The target is a DUF488 domain-containing protein from Aquisalimonas.

Target sequence: MQRLVTIGYERATMEAFLQALQVAGIDVLVDVRQAPVSRRAGFSRRQLADALAASGIEYRHEGALGAPKPIRDAVKAGGDYATFFQAYEAHLATRSDRVDGLVSDLADSSVALMCYERDVAICHRGTVAREIGRRTGLEPVHLQP

Starting minibinder: QFLAEEAAREFKIAFRRLRENGPMSAKERMDSFYDLFEQFYEALLENGGSDEELEAFEEAFDEEIEKVKEEQ

Predicted starting complex, target first:
């Protein structure tokens, strides 16, 4: 049975992060950060992809599914999350073909959607997971390594 | 592509100015470098930057950040 999970790396070690993915049986980690860089050592694209490959997990970046910088900045500056998710849902609606690609991956691969936030409720990855769930009937599992 | 080259050049100018005249704390400086990078990355992405151009931009940024860390 293929799995859809979400995972964030806020306050997680790379070791705990990789272990959570391995225990969940993930085949592909899909990075839904708009820009695949991080101040956290190991979590920028190249380093992360190398660590995942050593664990037998494929890395893919889907920057087009990332939350646009203006709406991320607005929330950081004190804006509300309801406005953020309304704007993000409109953004995601224009990228249905990218979501179809992830749905297609789930035919033979277990997929993890990754961004930074520990709490999926404040991250756009939850919106992506919910839409994939709607199209596939899969129930996303939200990991917290 | 020419658009990616122009964006990279503009980034280098802004990066250097921030490095010379940026926020006081080491953390604030590093936050500002990443924020500047994300601004330019989004612009390149939204204006048709190819995967190869985006990856090259990432690598250039990583090299500059390593230089900053080595100076600290």
């Amino acid at each position: 049975m293929q799995r859809l999970v979400t995972i964030g790396y806020e306050r997680a070690t790379m070791e705990a992060f990789l272990q959570a993915l391995q225990v969940a049986g993930i085949d592909v980690l899909v990075d839904v950060r708009q820009a695949p860089v991080s101040r956290r050592a190991g979590f920028s694209r190249r380093q992360l992809a190398d660590a995942l490959a050593a664990s037998g997990i494929e890395y893919r970046h889907e920057g087009a599914l990332g939350a646009p910088k203006p709406i991320r900045d607005a929330v950081k500056a004190g804006g509300d999350y309801a406005t953020f998710f309304q704007a993000y849902e409109a953004h995601l609606a224009t990228r249905s073909d990218r979501v179809d690609g992830l749905v297609s991956d789930l035919a033979d691969s277990s997929v993890a959607l990754m961004c930074y936030e520990r709490d999926v409720a404040i991250c756009h990855r939850g919106t992506v997971a919910r839409e994939i769930g709607r199209r596939t009937g899969l129930e996303p599992v939200h990991l917290q390594p | 592509q020419f658009l990616a080259e122009e964006a990279a050049r503009e980034f280098k100018i802004a990066f250097r100015r921030l490095r010379e005249n940026g926020p006081m704390s080491a953390k604030e400086r590093m936050d500002s470098f990443y924020d500047l990078f994300e601004q330019f990355y989004e612009a390149l992405l939204e204006n048709g930057g190819s995967d190869e151009e985006l990856e090259a931009f990432e690598e250039a940024f990583d090299e500059e950040i390593e230089k900053v860390k080595e100076e600290q």

All structures and binding outcomes here are computational predictions, and none has been measured.

The first step, D35N with E46K on binder helix 2, left predicted affinity about the same. Asn35 replaced a salt bridge to target Lys69 with a hydrogen bond and removed a negative charge near target Asp73, which may have been an even trade. Lys46 gave up a salt bridge to target Arg95. The starting sequence remained the working design.

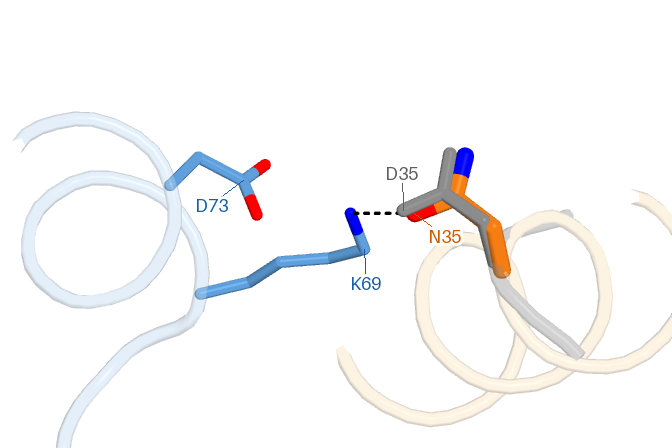
D35N with target Lys69 and Asp73, showing the old side chain in gray, the new one in orange and target residues in blue. These views use one predicted model apiece and draw its polar contacts as dashes; the text follows the consensus of the predictions, so the two can differ.

With E38M and E42W, both on helix 2, the modelled interaction got weaker. The larger side chains packed against the target, but binder Glu38's salt bridge to target Arg72 was gone, as were Glu42's hydrogen bonds to target Gln34 and the Lys69 backbone. The added packing apparently did not compensate, and the pair was dropped.

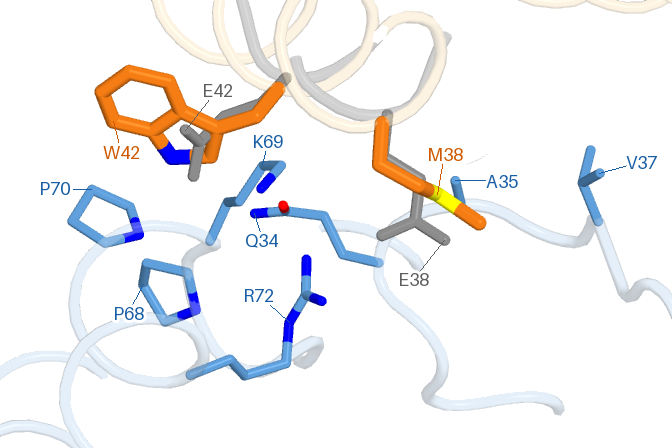
E42W and E38M among target Gln34, Lys69, Arg72 and their neighbours.

D31Y and Y41I sharply decreased predicted affinity and were rejected. No reliable binding arrangement emerged. On helix 2, Asp31 had paired with target Arg39, while Tyr41 had lain against the target loop at Gln34, Ala35 and Pro36. Losing either the charge or the broad ring could have been responsible.

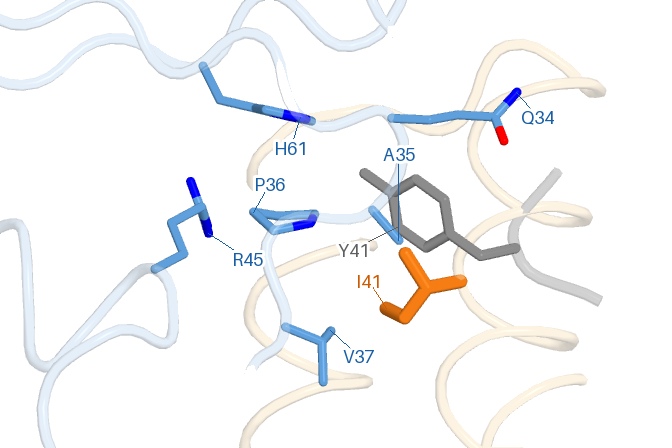
Y41I beside target Gln34, Ala35, Pro36 and Val37.

Combining E42Q with E58Y weakened the modelled interaction, so neither was kept. Binder Gln42 still hydrogen-bonded to target Gln34, but not to the Lys69 backbone. On helix 3, Tyr58 gained packing on target Val37 and a hydrogen bond to the Arg46 backbone, at the cost of a salt bridge to Arg45. Removing two acids probably suited this basic surface poorly.

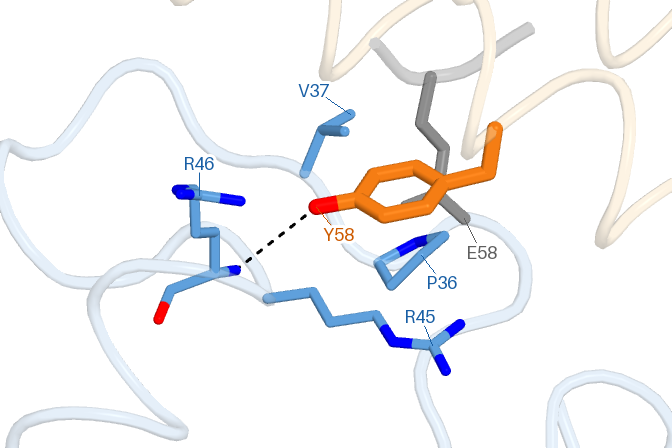
E58Y with target Pro36, Val37, Arg45 and Arg46.

Predicted affinity fell steeply with D35F and E38W, which were discarded. The binder could no longer be placed with confidence. Bulky aromatics had replaced the acids that paired with target Lys69 and Arg72, so lost attraction and crowding were both plausible causes.

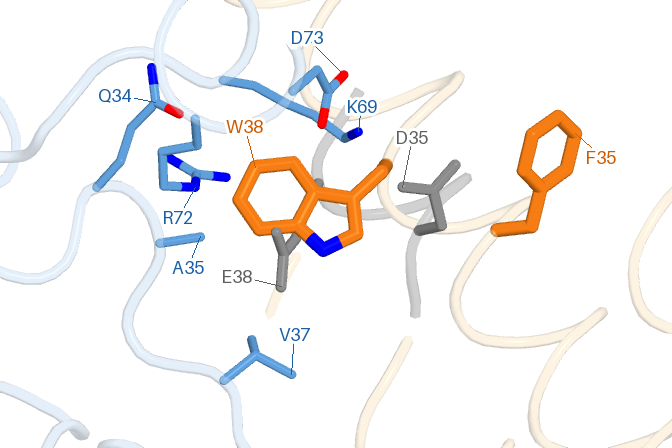
E38W and D35F near target Lys69, Arg72 and Asp73.

The next step, E59D and D62E on helix 3, strengthened the modelled interaction. Neither position had held a steady contact before. Now the shorter Asp59 formed a salt bridge with target Arg46, and the longer Glu62 hydrogen-bonded to target Ser44. The charge was unchanged, which suggested that the gain came from better placement. Both substitutions entered the working design.

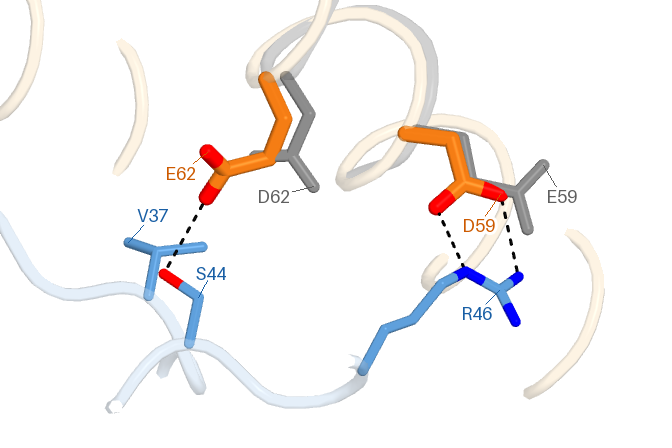
E59D and D62E with target Val37, Ser44 and Arg46.

M30Q with E42I made the modelled interaction much weaker and was not adopted. On helix 2, Gln30 only grazed target Arg39, where methionine had packed. Binder Ile42 still lay against target Gln34 and Lys69, but its hydrocarbon side chain could not make glutamate's hydrogen bonds.

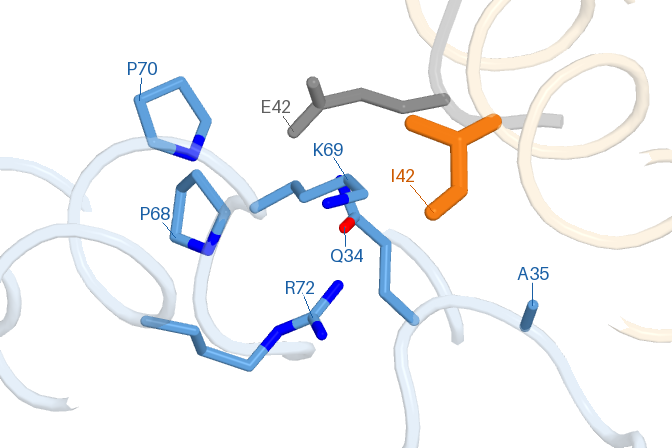
E42I with target Gln34, Lys69 and nearby residues.

Predicted affinity increased with A8L on helix 1 and A43L on helix 2, and both joined the working design. Neither position touched the target steadily before or after, and binder Met30 even lost its packing on target Arg39. The contacts did not explain the gain, although the leucines may have improved packing within the binder.

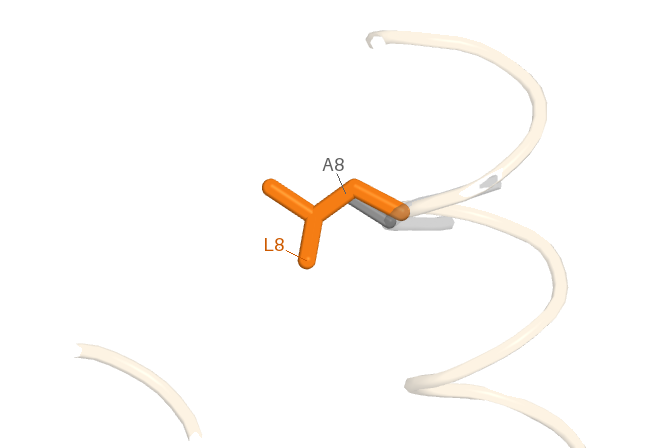
A8L, with no target residue close enough to be drawn.

Q39D and E70A made no appreciable difference to the modelled interaction and were left out. Binder Asp39, on helix 2, kept glutamine's packing on target Lys69 and added a salt bridge, perhaps offset by repulsion from target Asp73. Position 70, on helix 3, made no lasting contact in either form.

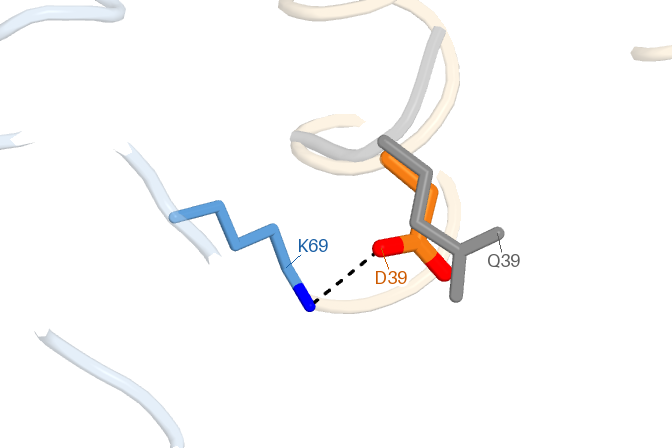
Q39D next to target Lys69.

Y34H together with Y41M brought a large decrease in predicted affinity. On helix 2, His34 kept tyrosine's contact with target Arg39 but lost Val37. Binder Met41 touched only Val37, whereas Tyr41 had covered target Gln34, Ala35, Pro36 and His61. The binder shifted, suggesting that one or both tyrosines helped seat it, and both were retained.

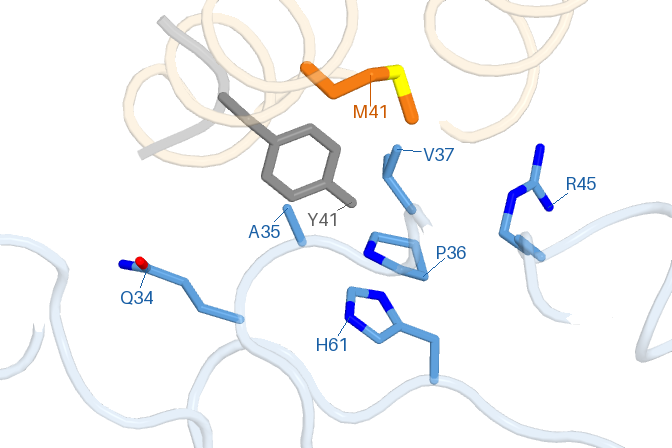
Y41M with target Gln34, Ala35, Pro36, Val37 and His61.

When R17A was paired with E42I, the modelled interaction became far weaker, and the working design stood. Position 17, on helix 1, had no steady target contact either way. Ile42 again lacked the hydrogen bonds to target Gln34 and Lys69, and both binder tyrosines lost some packing, making E42I the likelier cause.

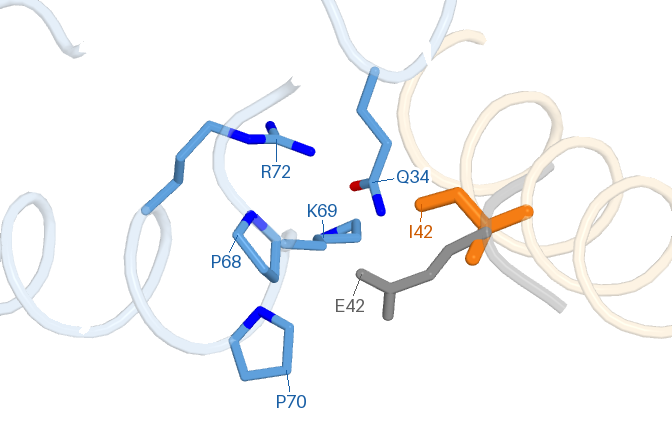
E42I with target Gln34, Pro68, Lys69, Pro70 and Arg72.

Y34H and E55D greatly reduced predicted affinity and were set aside. No dependable complex was predicted. Binder Tyr34 had packed on target Val37 and Arg39, and Glu55 on helix 3 had formed salt bridges with target Arg45 and Arg46. The smaller replacements may have fallen short of these partners.

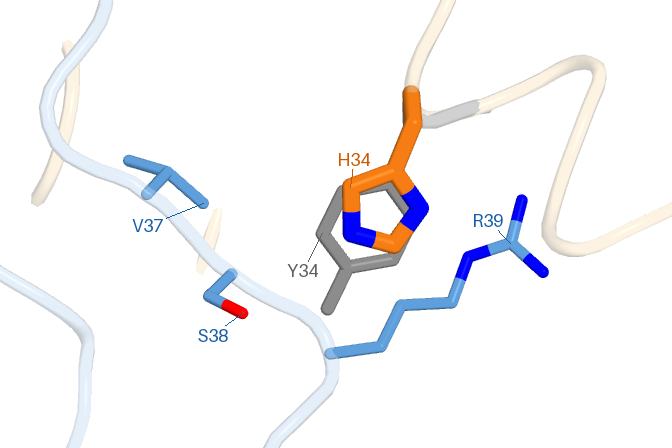
Y34H, laid onto the earlier design's pose, with target Val37, Ser38 and Arg39.

A much weaker modelled interaction followed E42I with E53D, so neither was carried forward. Position 53, on helix 3, made no steady contact with either acid. Ile42 once more offered target Gln34 and Lys69 only packing. Similar losses alongside different partner substitutions pointed to the isoleucine, though it was never tested alone.

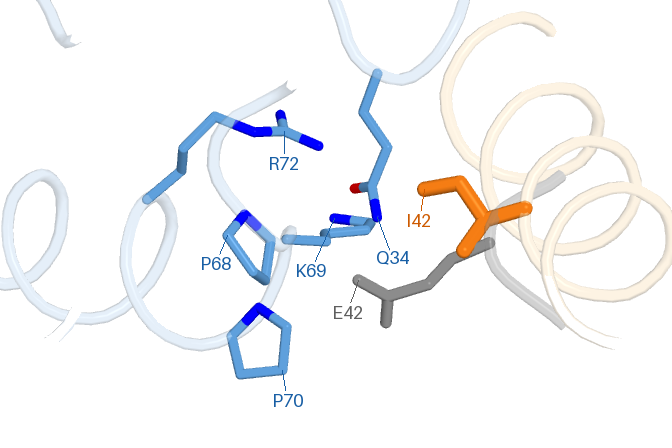
E42I beside target Gln34, Lys69 and Arg72.

L45R and E55I left predicted affinity essentially level and were not taken up. At binder position 45, on helix 2, arginine kept leucine's packing on target Gly63 and hydrogen-bonded to the Gln34 backbone. Binder Ile55 packed on target Arg45 but lost glutamate's salt bridges. These were evidently dispensable in this pairing, possibly because the new hydrogen bond compensated.

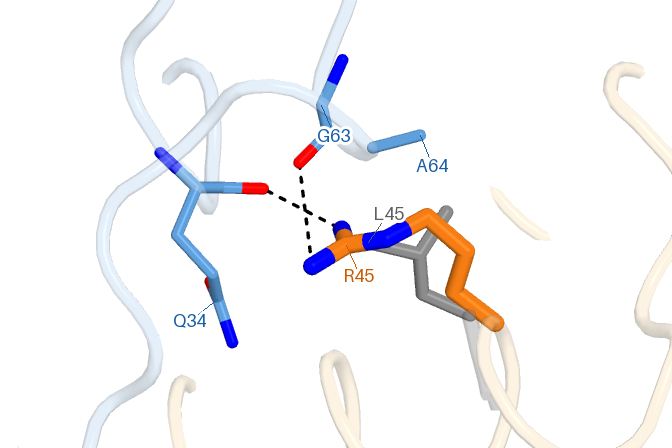
L45R with target Gln34, Gly63 and Ala64.

With E38K and D59E, predicted affinity decreased markedly, and the pair was rejected. Binder Glu59 preserved the salt bridge to target Arg46. Lys38, however, lost glutamate's contacts with target Lys69 and Arg72 and lay against Ala35 and Val37 instead. The Asp35 salt bridge to Lys69 also disappeared. Reversing a charge beside two basic residues was the more probable cause.

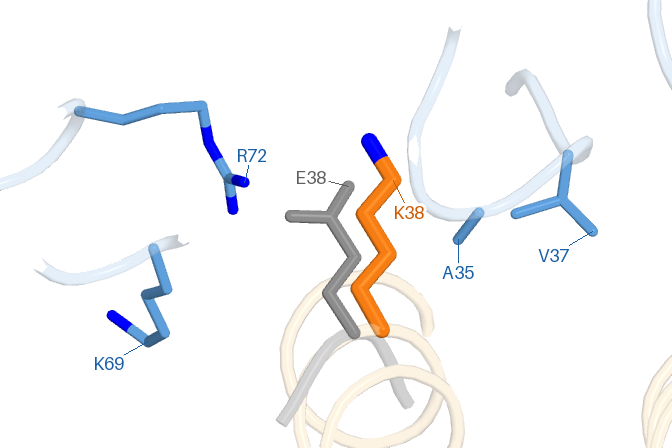
E38K with target Ala35, Val37, Lys69 and Arg72.

The modelled interaction held roughly steady with E38Y and E42S, and the working design was unchanged. Binder Tyr38 lost the salt bridge to target Arg72, but packed on Ala35 and Lys69 and hydrogen-bonded to the Val37 backbone. Ser42 kept a hydrogen bond to target Gln34. Both glutamates could therefore be replaced together, perhaps because each replacement still made a polar contact.

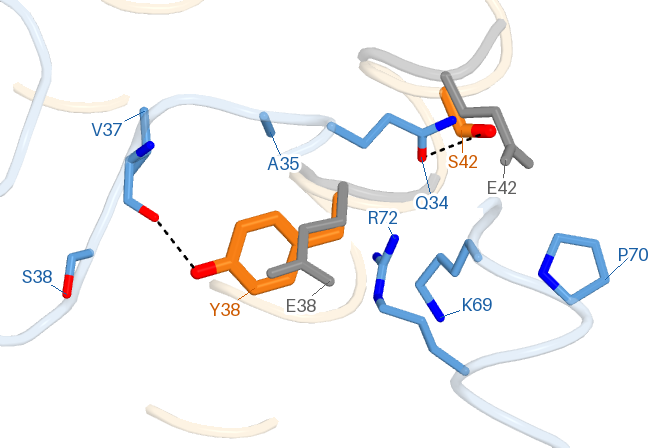
E38Y and E42S with target Gln34, Ala35, Val37, Lys69 and Arg72.

E42I with E55D decreased predicted affinity and was dropped. Binder Ile42 again made no hydrogen bonds, and Asp55 paired with target Arg45 but no longer with Arg46. A new hydrogen bond from binder Tyr41 to target Arg45 may have kept the loss smaller than in the earlier E42I steps.

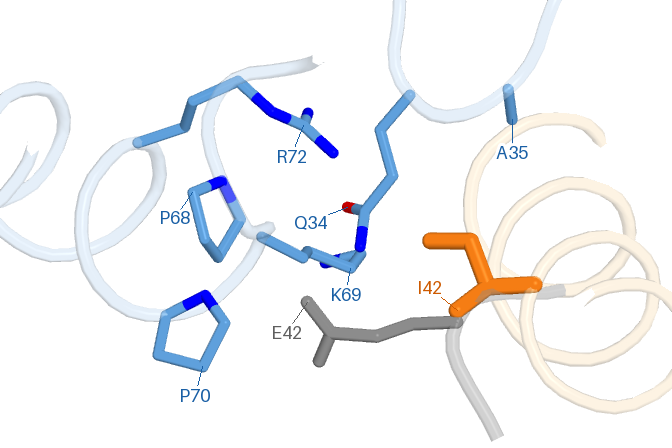
E42I among target Gln34, Ala35, Lys69 and Arg72.

D35P and E55R weakened the modelled interaction severely and were discarded. Binder Pro35 lost the salt bridge to target Lys69, and proline tends to disrupt a helix. Arg55 still packed on target Arg45, but put a positive charge where an acid had paired with two arginines. Either change could have done the damage.

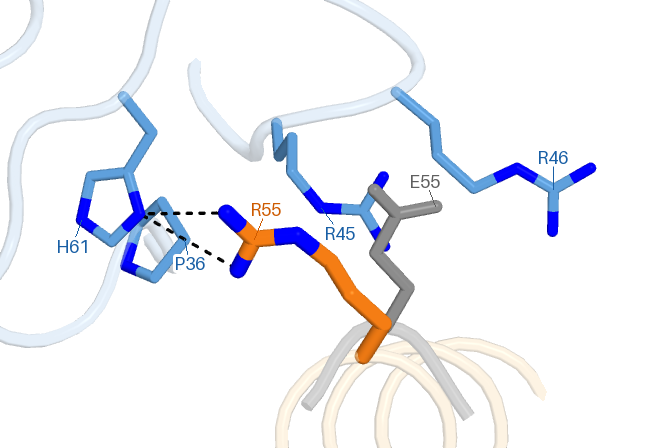
E55R with target Pro36, Arg45, Arg46 and His61.

Predicted affinity was far lower with Y34M and E38Q, and neither was kept. The binder had no well-defined position on the target. The substitutions removed the ring that had packed on target Val37 and Arg39 and the charge that had paired with Arg72, and their effects could not be separated.

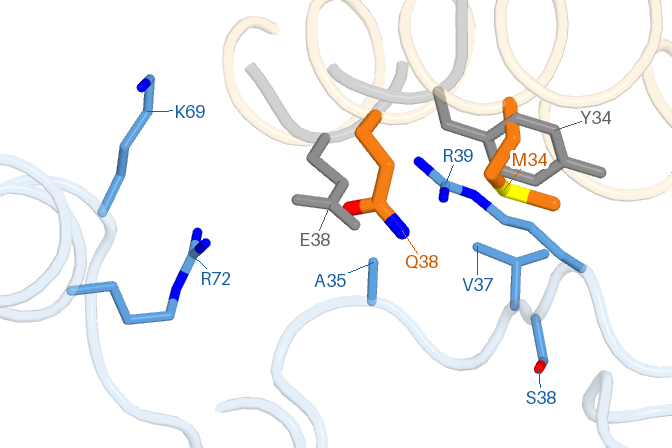
Y34M and E38Q with target Val37, Arg39, Lys69 and Arg72.

The best design overall carried A8L, A43L, E59D and D62E. Its modelled interaction was much stronger than that of the starting design, and its interface was predicted with confidence.

Final sequence: QFLAEEALREFKIAFRRLRENGPMSAKERMDSFYDLFEQFYELLLENGGSDEELEAFEDAFEEEIEKVKEEQ

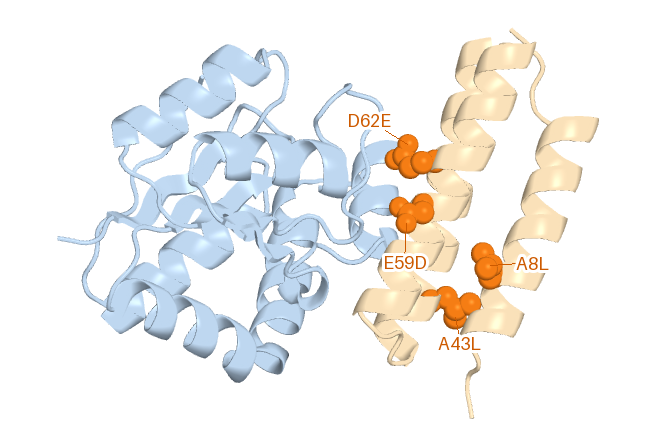
The whole final complex, with the target in pale blue, the binder in pale orange and side chains that differ from the start as orange spheres.

Overall, the predictions favored a binder that laid aromatic rings on the target loop from Gln34 to Arg39 and met the surrounding basic residues with acids. On helix 2, Tyr34, Phe37 and Tyr41 supplied the rings, with Leu45 packing on target Gln34 and Gly63. Binder Asp31, Asp35 and Glu38 paired with target Arg39, Lys69 and Arg72, respectively. Position 42 did best with a side chain able to hydrogen-bond to target Gln34, either glutamate or serine accompanied by Tyr38. On helix 3, the favored set was Glu55, Glu58 and Asp59 facing target Arg45 and Arg46, with Glu62 reaching Ser44. Away from the interface, the leucine pair at 8 and 43 was also preferred.

The predictions went against replacing Tyr34 or Tyr41 with smaller or non-aromatic residues, and against isoleucine or tryptophan at 42, lysine at 38, arginine at 55, and proline or phenylalanine at 35. Because every substitution was tested in a pair, these single-position preferences remained inferences.